User: The target is an Lrp/AsnC family transcriptional regulator from the TACK group.

Target sequence: MNSAYVLLTTNLGTEEEVMEELRSIPDVKEIFAVYGSYDIIAIINSETTQQIKELILTRLRRINNVKSTLTMHVVDKVSAAN

Starting antibody Fv, numbered sequentially along each chain: VH: QVQLQQSDAELVKPGASVKISCKASGYDLIGHAIHWVKQKPEQGLEWIGYIFMFSDTKKYNEKFKGKATLTADKSSSTAYMQLNSLTSEDSAVYFCKMSAKHYWGQGTTLTVSS VL: DIVMTQSQKFMSTSLGNRVSVTCKASQNVQRFLAWFQQKPGQSPKTLIYSASRRQSGVPDRFTGSGSGTDFTLTINNVQSEDLAEYFCQQSYNQILTFGGGTKLEIK

This is the structural model for those sequences.
């Protein structure tokens, strides 16, 4: 299972509409509204990095009101210790 | 606007199987989850499950596991639901819906009669 | 399982009036609530998604409100074509569940 963090910018006032569209995509696992240079972070899981790239290009970037995306593919994940 | 087209009404005998199709005219369904919903006369709506053609991801309502099988044909952008071992309790109208845009198919009436 | 309850099975009103259809979730579904209209012999038509957002082509007189567990569909200036059954649906988890419906009659 491969993962990516996709940072999205949206048109003014459309964050909720974009988040609803993202929630309808099964391979999108988590969605965060954020403050800063980006408006939304989406976490995508798929069997291959190529599938993640295809989903971003053919589905996420075509969502109405999405202005730009930046993709960060996960290389490794380490759980925090208590 | 997106319109989902379902296959025609079916009249079948108990114990048979039926396969219902769902396709969008001029629109690609591969990137969208297609949900299936059952409605009996004078009763509520029941969610059966979804299929996401892009990754072949499926999820079923536990109540319908073994009764319904969700499949798809990517080349024709068509979703299918097969219902097995039919009884009179399966007589209903079945809808497909596209969750991202909340569009519904026209419904397929299934009548199971001896 | 998240149970969606519409306590009013039937409602009756006159043309031009304002009516409110309520829906209660058994647990917090945030804003992930949709409203559908179904006329006799027809498939459901989406009116509202994300609790308060109107679907394209839906008249302004339909409004949705609420979040969490309590939701309301308000129909202002009721028209004769609003004779229908109205359902809520939650999509908070990966399972869809529906309210039992409210039939609106116009006298």
């Amino acid at each position: 299972m491969n993962s990516a963090y996709v940072l999205l910018t949206t048109n003014l006032g459309t964050e909720e509409e974009v988040m609803e569209e993202l929630r309808s995509i099964p391979d999108v696992k988590e969605i965060f509204a954020v403050y800063g240079s980006y408006d939304i972070i989406a976490i995508i899981n798929s069997e291959t990095t190529q599938q993640i790239k295809e989903l971003i290009l053919t589905r996420l970037r075509r969502i109405n009101n999405v202005k730009s995306t930046l993709t960060m593919h996960v290389v490794d994940k380490v759980s925090a210790a208590n | 606007q997106v319109q989902l087209q379902q296959s025609d009404a079916e009249l079948v005998k108990p114990g048979a199987s039926v396969k219902i199709s769902c396709k969008a005219s001029g629109y690609d369904l591969i990137g969208h989850a297609i949900h299936w919903v059952k409605q009996k006369p004078e009763q509520g709506l029941e969610w059966i499950g979804y299929i996401f053609m892009f990754s072949d991801t499926k999820k079923y309502n536990e109540k319908f596991k073994g009764k319904a099988t969700l499949t798809a044909d990517k080349s024709s952008s068509t979703a299918y639901m097969q219902l097995n071992s039919l009884t009179s309790e399966d007589s209903a109208v079945y809808f497909c819906k596209m969750s991202a845009k909340h569009y519904w198919g026209q419904g397929t009436t299934l009548t199971v009669s001896s | 399982d998240i149970v969606m309850t519409q306590s009013q099975k039937f409602m009756s009103t006159s043309l031009g009036n304002r009516v409110s259809v309520t829906c209660k979730a058994s647990q917090n579904v945030q804003r992930f609530l949709a409203w559908f209209q179904q006329k006799p012999g027809q498939s459901p038509k989406t009116l509202i998604y994300s609790a308060s957002r109107r679907q394209s082509g839906v008249p302004d007189r339909f409004t949705g409100s609420g979040s969490g567990t309590d939701f309301t569909l308000t129909i202002n200036n009721v028209q004769s074509e609003d004779l229908a059954e109205y359902f809520c649906q939650q999509s908070y988890n990966q399972i869809l569940t529906f309210g039992g419906g409210t039939k609106l009659e116009i006298k």

Advisor: Every structure and binding outcome discussed here is a computational prediction, not a measurement.

User: Heavy F54, in CDR-H2, packs against target Q51, E54 and L55. What does F54Y do to the strength of the complex?

Advisor: It is predicted to weaken it greatly, so the starting design remains the current lead. The mutant has no reliable binding pose, which leaves no contacts to interpret. Possibly the added hydroxyl fits poorly against this target helix.

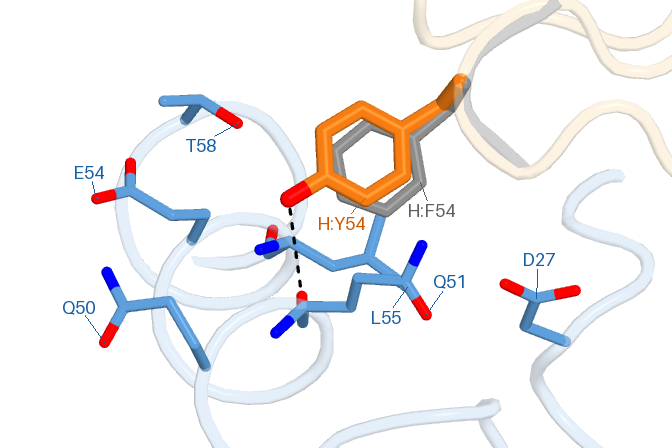
Heavy F54Y beside target Q51, E54 and L55, with the old side chain gray, the new one orange and target residues blue. Dashes in these pictures mark polar contacts in a single prediction; the discussion ignores those that don't recur across predictions.

User: Heavy Y50, also in CDR-H2, rests against target P26. What would you expect from Y50F?

Advisor: Expect roughly unchanged binding, and Y50 stays. Phenylalanine keeps the contact with P26, which suggests that the ring does the work and the hydroxyl adds little.

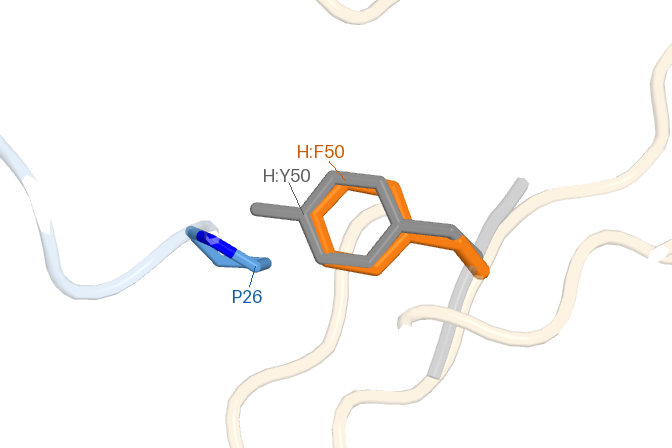
Heavy Y50F beside target P26.

User: Heavy S99, in CDR-H3, only grazes target S24. Would S99D tighten or loosen the grip?

Advisor: Loosen it, by prediction, so it is dropped. Aspartate presses closer to S24, and light R53 gains a salt bridge to target E17. Those gains don't explain the decline, though another negative charge may be unwelcome near a helix so rich in glutamate.

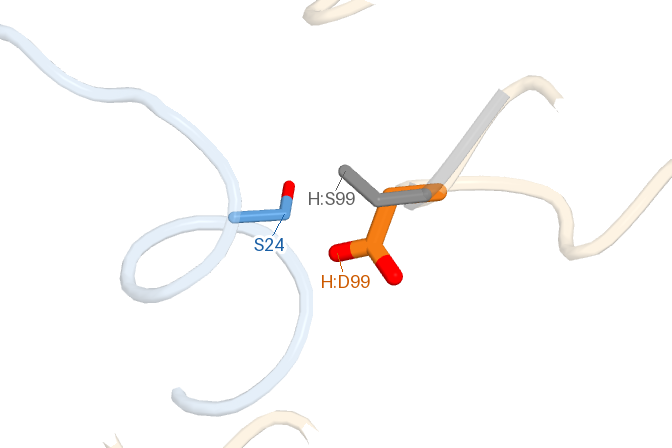
Heavy S99D beside target S24.

User: Heavy G31, in CDR-H1, hydrogen-bonds through its backbone to target R59, and heavy F52, in CDR-H2, lies against target I25, P26 and D27. What does G31D/F52M do to the complex?

Advisor: It weakens it sharply in the prediction, and neither replacement is kept. No dependable pose emerges. Giving glycine a side chain could disturb its loop, and methionine lacks the flat face of a ring, but this mutant cannot separate the two effects.

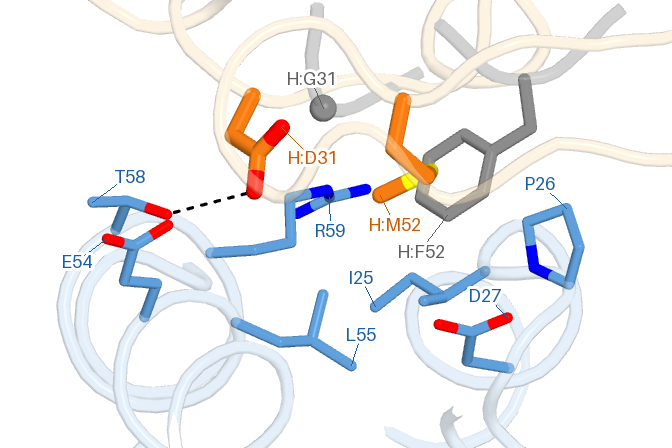
Heavy G31D/F52M with target I25, P26, D27 and R59.

User: Heavy A33, in CDR-H1, touches target P26, and light F32, in CDR-L1, packs against target R23. What would you expect from heavy A33Y with light F32W?

Advisor: Expect much weaker binding, so both are discarded. The modelled antibody finds no convincing placement on the target. Both side chains grow at existing contacts, so crowding is plausible, though either or both could be responsible.

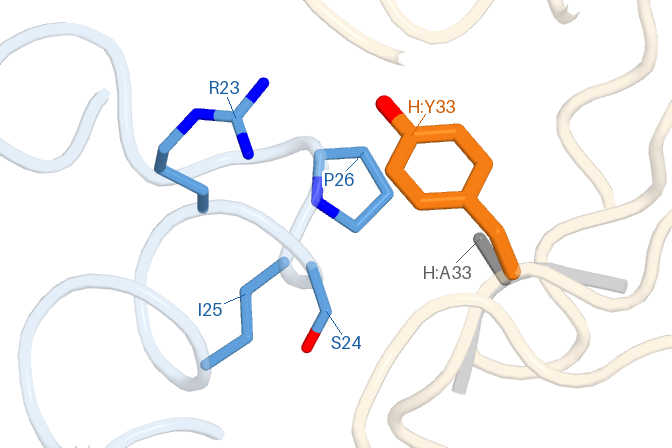
Heavy A33Y with target R23, S24, I25 and P26.

User: Light S91, in CDR-L3, makes a backbone hydrogen bond to target R23. Would S91Y tighten or loosen the grip?

Advisor: Tighten it, the prediction says, and this mutant becomes the current lead. Tyrosine keeps the backbone bond while packing against target E20 and hydrogen-bonding to it. E20 also trades its hydrogen bond with light S50 for one with heavy H102. Tyrosine probably suits this spot because its ring covers the glutamate's carbon chain while its hydroxyl can meet the carboxylate.

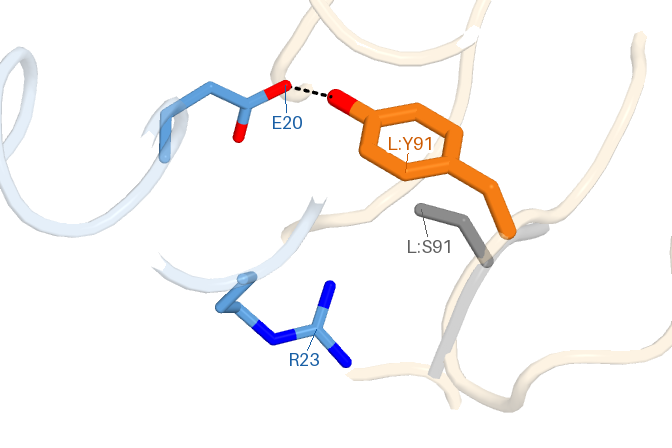
Light S91Y beside target E20 and R23.

User: Heavy F52 spans target I25, P26 and D27. What does F52Y do to the strength of the complex?

Advisor: It lowers the computed strength, so F52 stays. Tyrosine hydrogen-bonds to D27 but leaves I25. Heavy S55 loses its own bond to D27 and heavy Y50 comes off P26, although light R31 gains a salt bridge to target E16. The new hydrogen bond seems to displace an existing one at the cost of nonpolar packing.

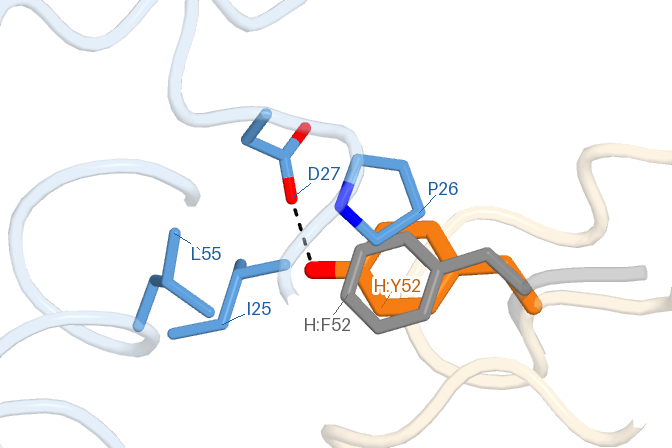
Heavy F52Y beside target I25, P26 and D27.

User: Light R53, in CDR-L2, forms a salt bridge with target E16. What would you expect from R53W?

Advisor: Expect stronger binding, probably, and W53 joins Y91 in the current lead. Tryptophan lies across target E16, E17 and E20, while the salt bridge and the bond from heavy H102 to E20 disappear. Broad packing over the glutamates' carbon chains may be worth more than an ion pair that competes with water.

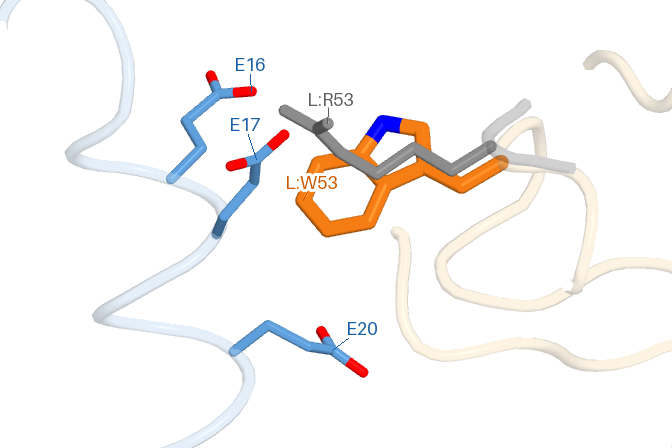
Light R53W beside target E16, E17 and E20.

User: Heavy F54 sits against target Q51, E54 and L55, while light Y91 hydrogen-bonds to target E20 and R23. Would heavy F54H with light Y91F tighten or loosen the grip?

Advisor: The modelled grip loosens, and neither is adopted. H54 keeps the packing and adds a hydrogen bond to the Q51 backbone. F91 touches E20 and R23 but bonds to neither, and light W53 slips off target E16 and E20. Heavy S99 and A100 gain contacts with target S24 and E21, respectively. The missing hydroxyl at light 91 is a plausible cause, but this pair doesn't isolate it.

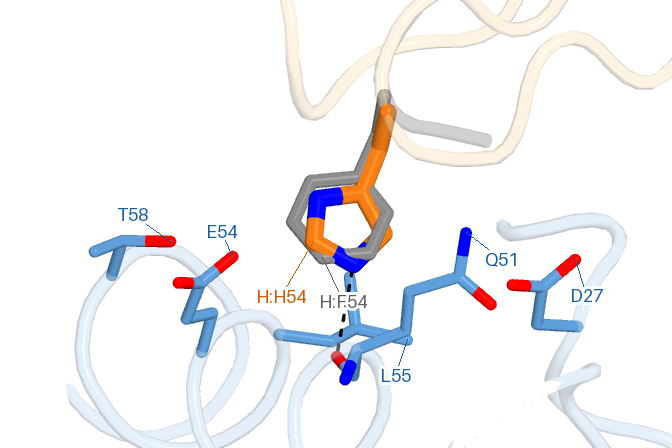
Heavy F54H beside target Q51, E54 and L55.

User: Heavy H32, in CDR-H1, packs against target R59 and hydrogen-bonds to it. What does H32Y do to the complex?

Advisor: Nothing notable is predicted, so H32 remains. Tyrosine keeps the packing without the hydrogen bond, and heavy S99 gains a bond to the backbone of target S24. The changes may offset each other, or either ring may be enough beside this arginine.

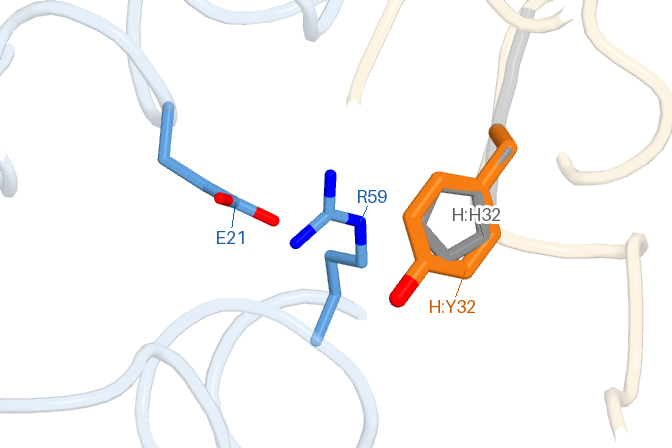
Heavy H32Y with target E21 and R59.

User: Light F32 leans on target R23. What would you expect from F32L?

Advisor: Expect far weaker binding, so F32 is retained. Leucine still touches R23, and the contacts alone don't account for so large a drop. An aromatic face can make a cation–π interaction with arginine, which leucine cannot, and that may be the difference.

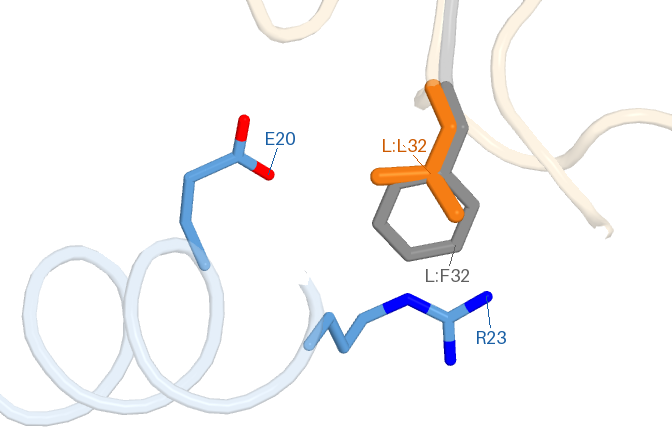
Light F32L beside target E20 and R23.

User: Light S50, in CDR-L2, now just brushes target E20. Would S50R tighten or loosen the grip?

Advisor: Neither, by prediction, and the current lead stands. Arginine forms a salt bridge with E20, but the cost of immobilizing a long side chain and stripping away its water may cancel the benefit.

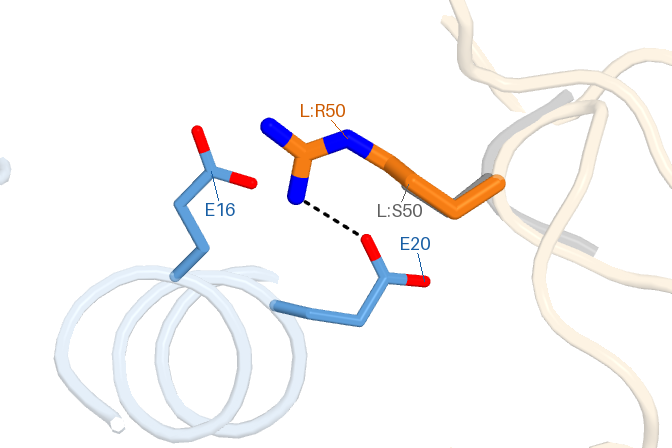
Light S50R with target E16 and E20.

User: Heavy F52 covers target I25, P26 and D27. What does F52M alone do to the complex?

Advisor: It reduces the predicted strength and is set aside. Methionine reaches I25 and P26 but misses D27. Tyrosine also left part of this loop uncovered, so phenylalanine seems the best match for its shape. The milder loss than with G31D/F52M hints that heavy G31D contributed there, although the lead has since changed.

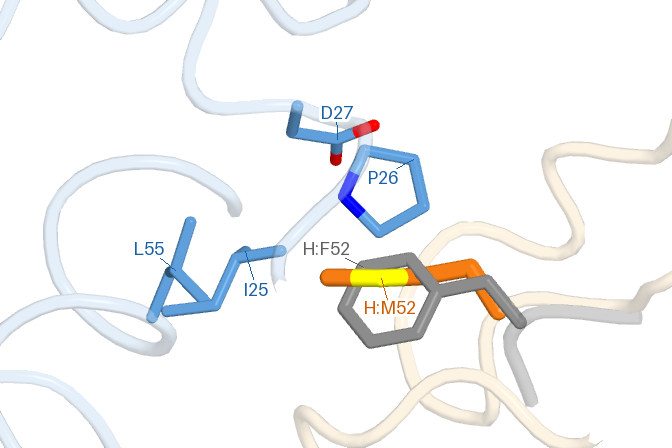
Heavy F52M beside target I25, P26 and D27.

User: In CDR-H3, heavy S99 grazes target S24, and heavy A100 has only slight contact with target S24 and R59. What would you expect from S99A/A100W?

Advisor: Expect stronger binding, and both replacements enter the current lead. A99 still hardly reaches S24, while W100 packs against target E20, E21 and S24. The large ring plausibly fills unused space along the helix, but the gain belongs to the pair, since neither replacement is assessed alone.

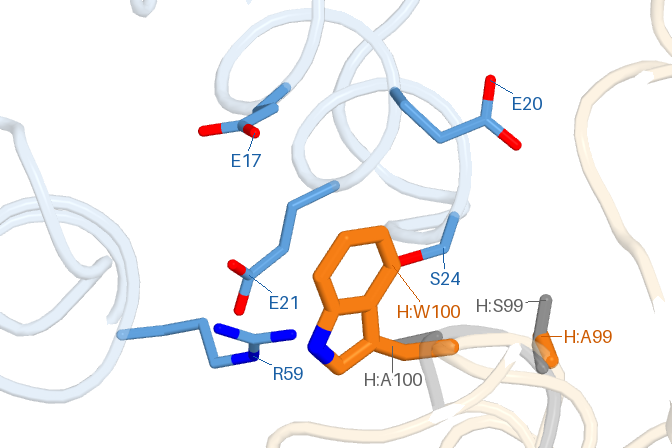
Heavy S99A/A100W with target E20, E21, S24 and R59.

User: Heavy F54 still contacts target Q51, E54 and L55. Would F54H by itself tighten or loosen the grip?

Advisor: Neither, likely, as computed binding is about the same, and F54 stays. Histidine again keeps all of that packing and bonds to the Q51 backbone. The site evidently tolerates a compact polar ring, so tyrosine's trouble may have been its length. This also points toward light Y91F as the cause of the earlier pair's decline, albeit on a different lead.

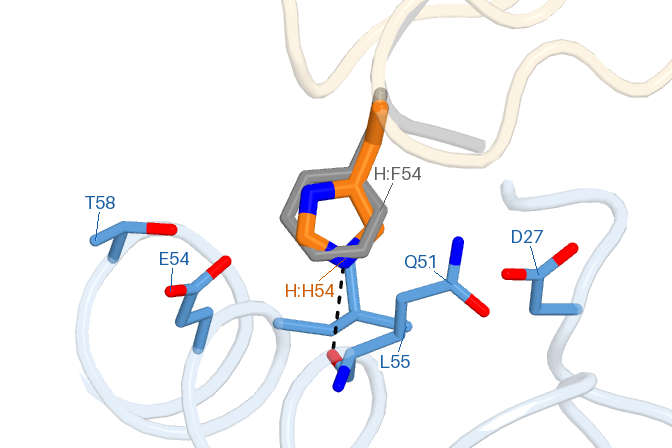
Heavy F54H beside target Q51, E54 and L55.

User: Light Y91 packs on and hydrogen-bonds to target E20, and its backbone bonds to target R23. What does Y91P do to the complex?

Advisor: It weakens the modelled complex, so Y91 is kept. Proline loses E20 and scarcely touches R23, and neighboring light Y92 loses its backbone bond to R23 too. Besides removing the aromatic ring and hydroxyl, proline's rigid backbone probably reshapes the loop.

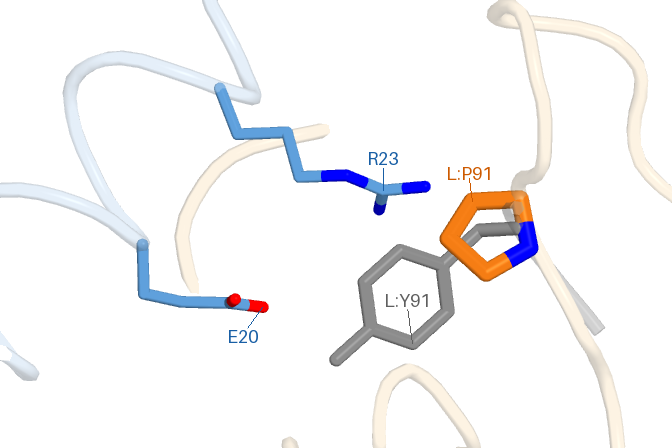
Light Y91P beside target E20 and R23.

User: Heavy F52 rests on target I25, P26 and D27, and light F32 now touches target E20 as well as R23. What would you expect from heavy F52Y with light F32L?

Advisor: Expect much weaker binding, and neither carries forward. Y52 again leaves I25 and bonds to D27 in place of heavy S55. L32 touches only R23, and light Y91 loses its backbone bond to that arginine. Each replacement was unfavorable alone, and neither appears to rescue the other.

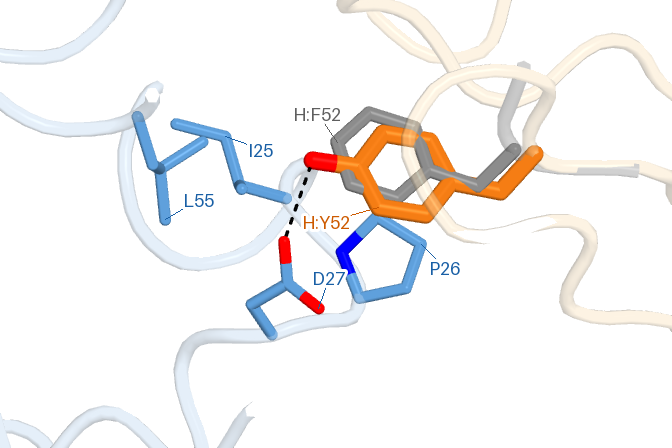
Heavy F52Y beside target I25, P26 and D27.

User: Heavy H102, in CDR-H3, makes only glancing contact with target E20. Would H102R tighten or loosen the grip?

Advisor: It is predicted to loosen it, so H102 stays. Arginine forms a salt bridge with target E21, and heavy H32 gains packing against target R59. These added contacts leave the decline unexplained.

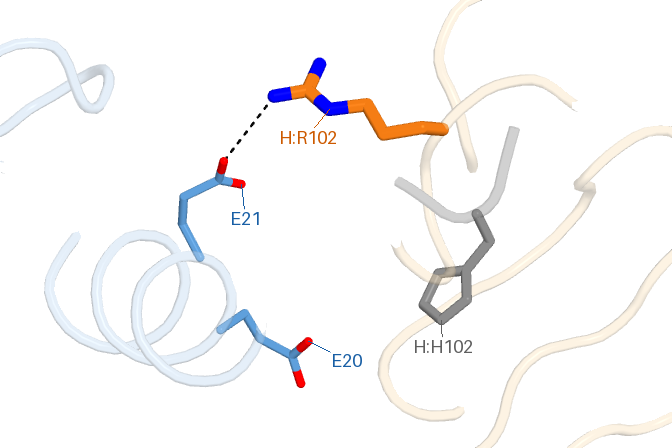
Heavy H102R beside target E20 and E21.

User: Which design is best overall, and what does this target want from a binder?

Advisor: The best carries heavy S99A/A100W and light R53W/S91Y. It has a confidently modelled interface and is predicted to bind far better than the starting design.

Final sequence: VH: QVQLQQSDAELVKPGASVKISCKASGYDLIGHAIHWVKQKPEQGLEWIGYIFMFSDTKKYNEKFKGKATLTADKSSSTAYMQLNSLTSEDSAVYFCKMAWKHYWGQGTTLTVSS VL: DIVMTQSQKFMSTSLGNRVSVTCKASQNVQRFLAWFQQKPGQSPKTLIYSASWRQSGVPDRFTGSGSGTDFTLTINNVQSEDLAEYFCQQYYNQILTFGGGTKLEIK

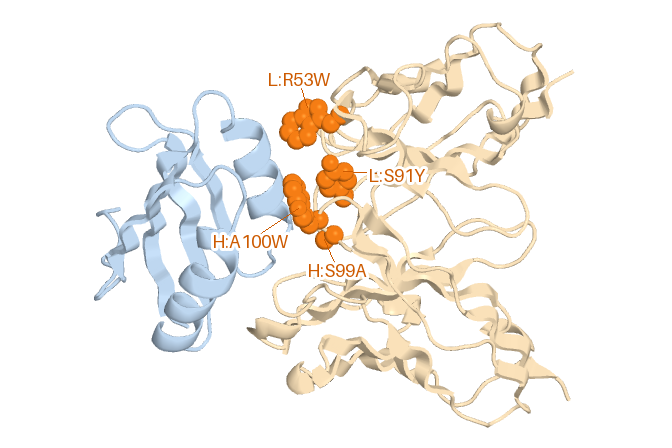
The whole final complex, with the target pale blue, the binder pale orange and side chains that differ from the start as orange spheres.

The predictions favor aromatic coverage of the target's acidic helix, around E16, E17, E20 and E21. Light W53 and heavy W100, the latter introduced with heavy A99, supply broad rings, and light Y91 adds both a ring and a hydrogen bond to E20. Target R23 is best served by phenylalanine at light 32 and backbone hydrogen bonds from light Y91 and Y92.

On the target's I25–D27 loop, the predictions favor phenylalanine at heavy 52 and accept tyrosine or phenylalanine at heavy 50, with heavy A33 against P26 and heavy S55 and T57 bonding to D27. The patch at target Q51, E54 and L55 takes phenylalanine or histidine at heavy 54. Target R59 is held by the heavy G31 backbone and histidine or tyrosine at heavy 32.

They argue against tyrosine at heavy 52 or 54, methionine at heavy 52, aspartate at heavy 99, leucine at light 32 and proline at light 91. Nor do they reward simply matching charges: arginine at light 50 or heavy 102 makes a salt bridge without improving predicted binding, whereas every computed gain includes a new ring laid against the glutamates.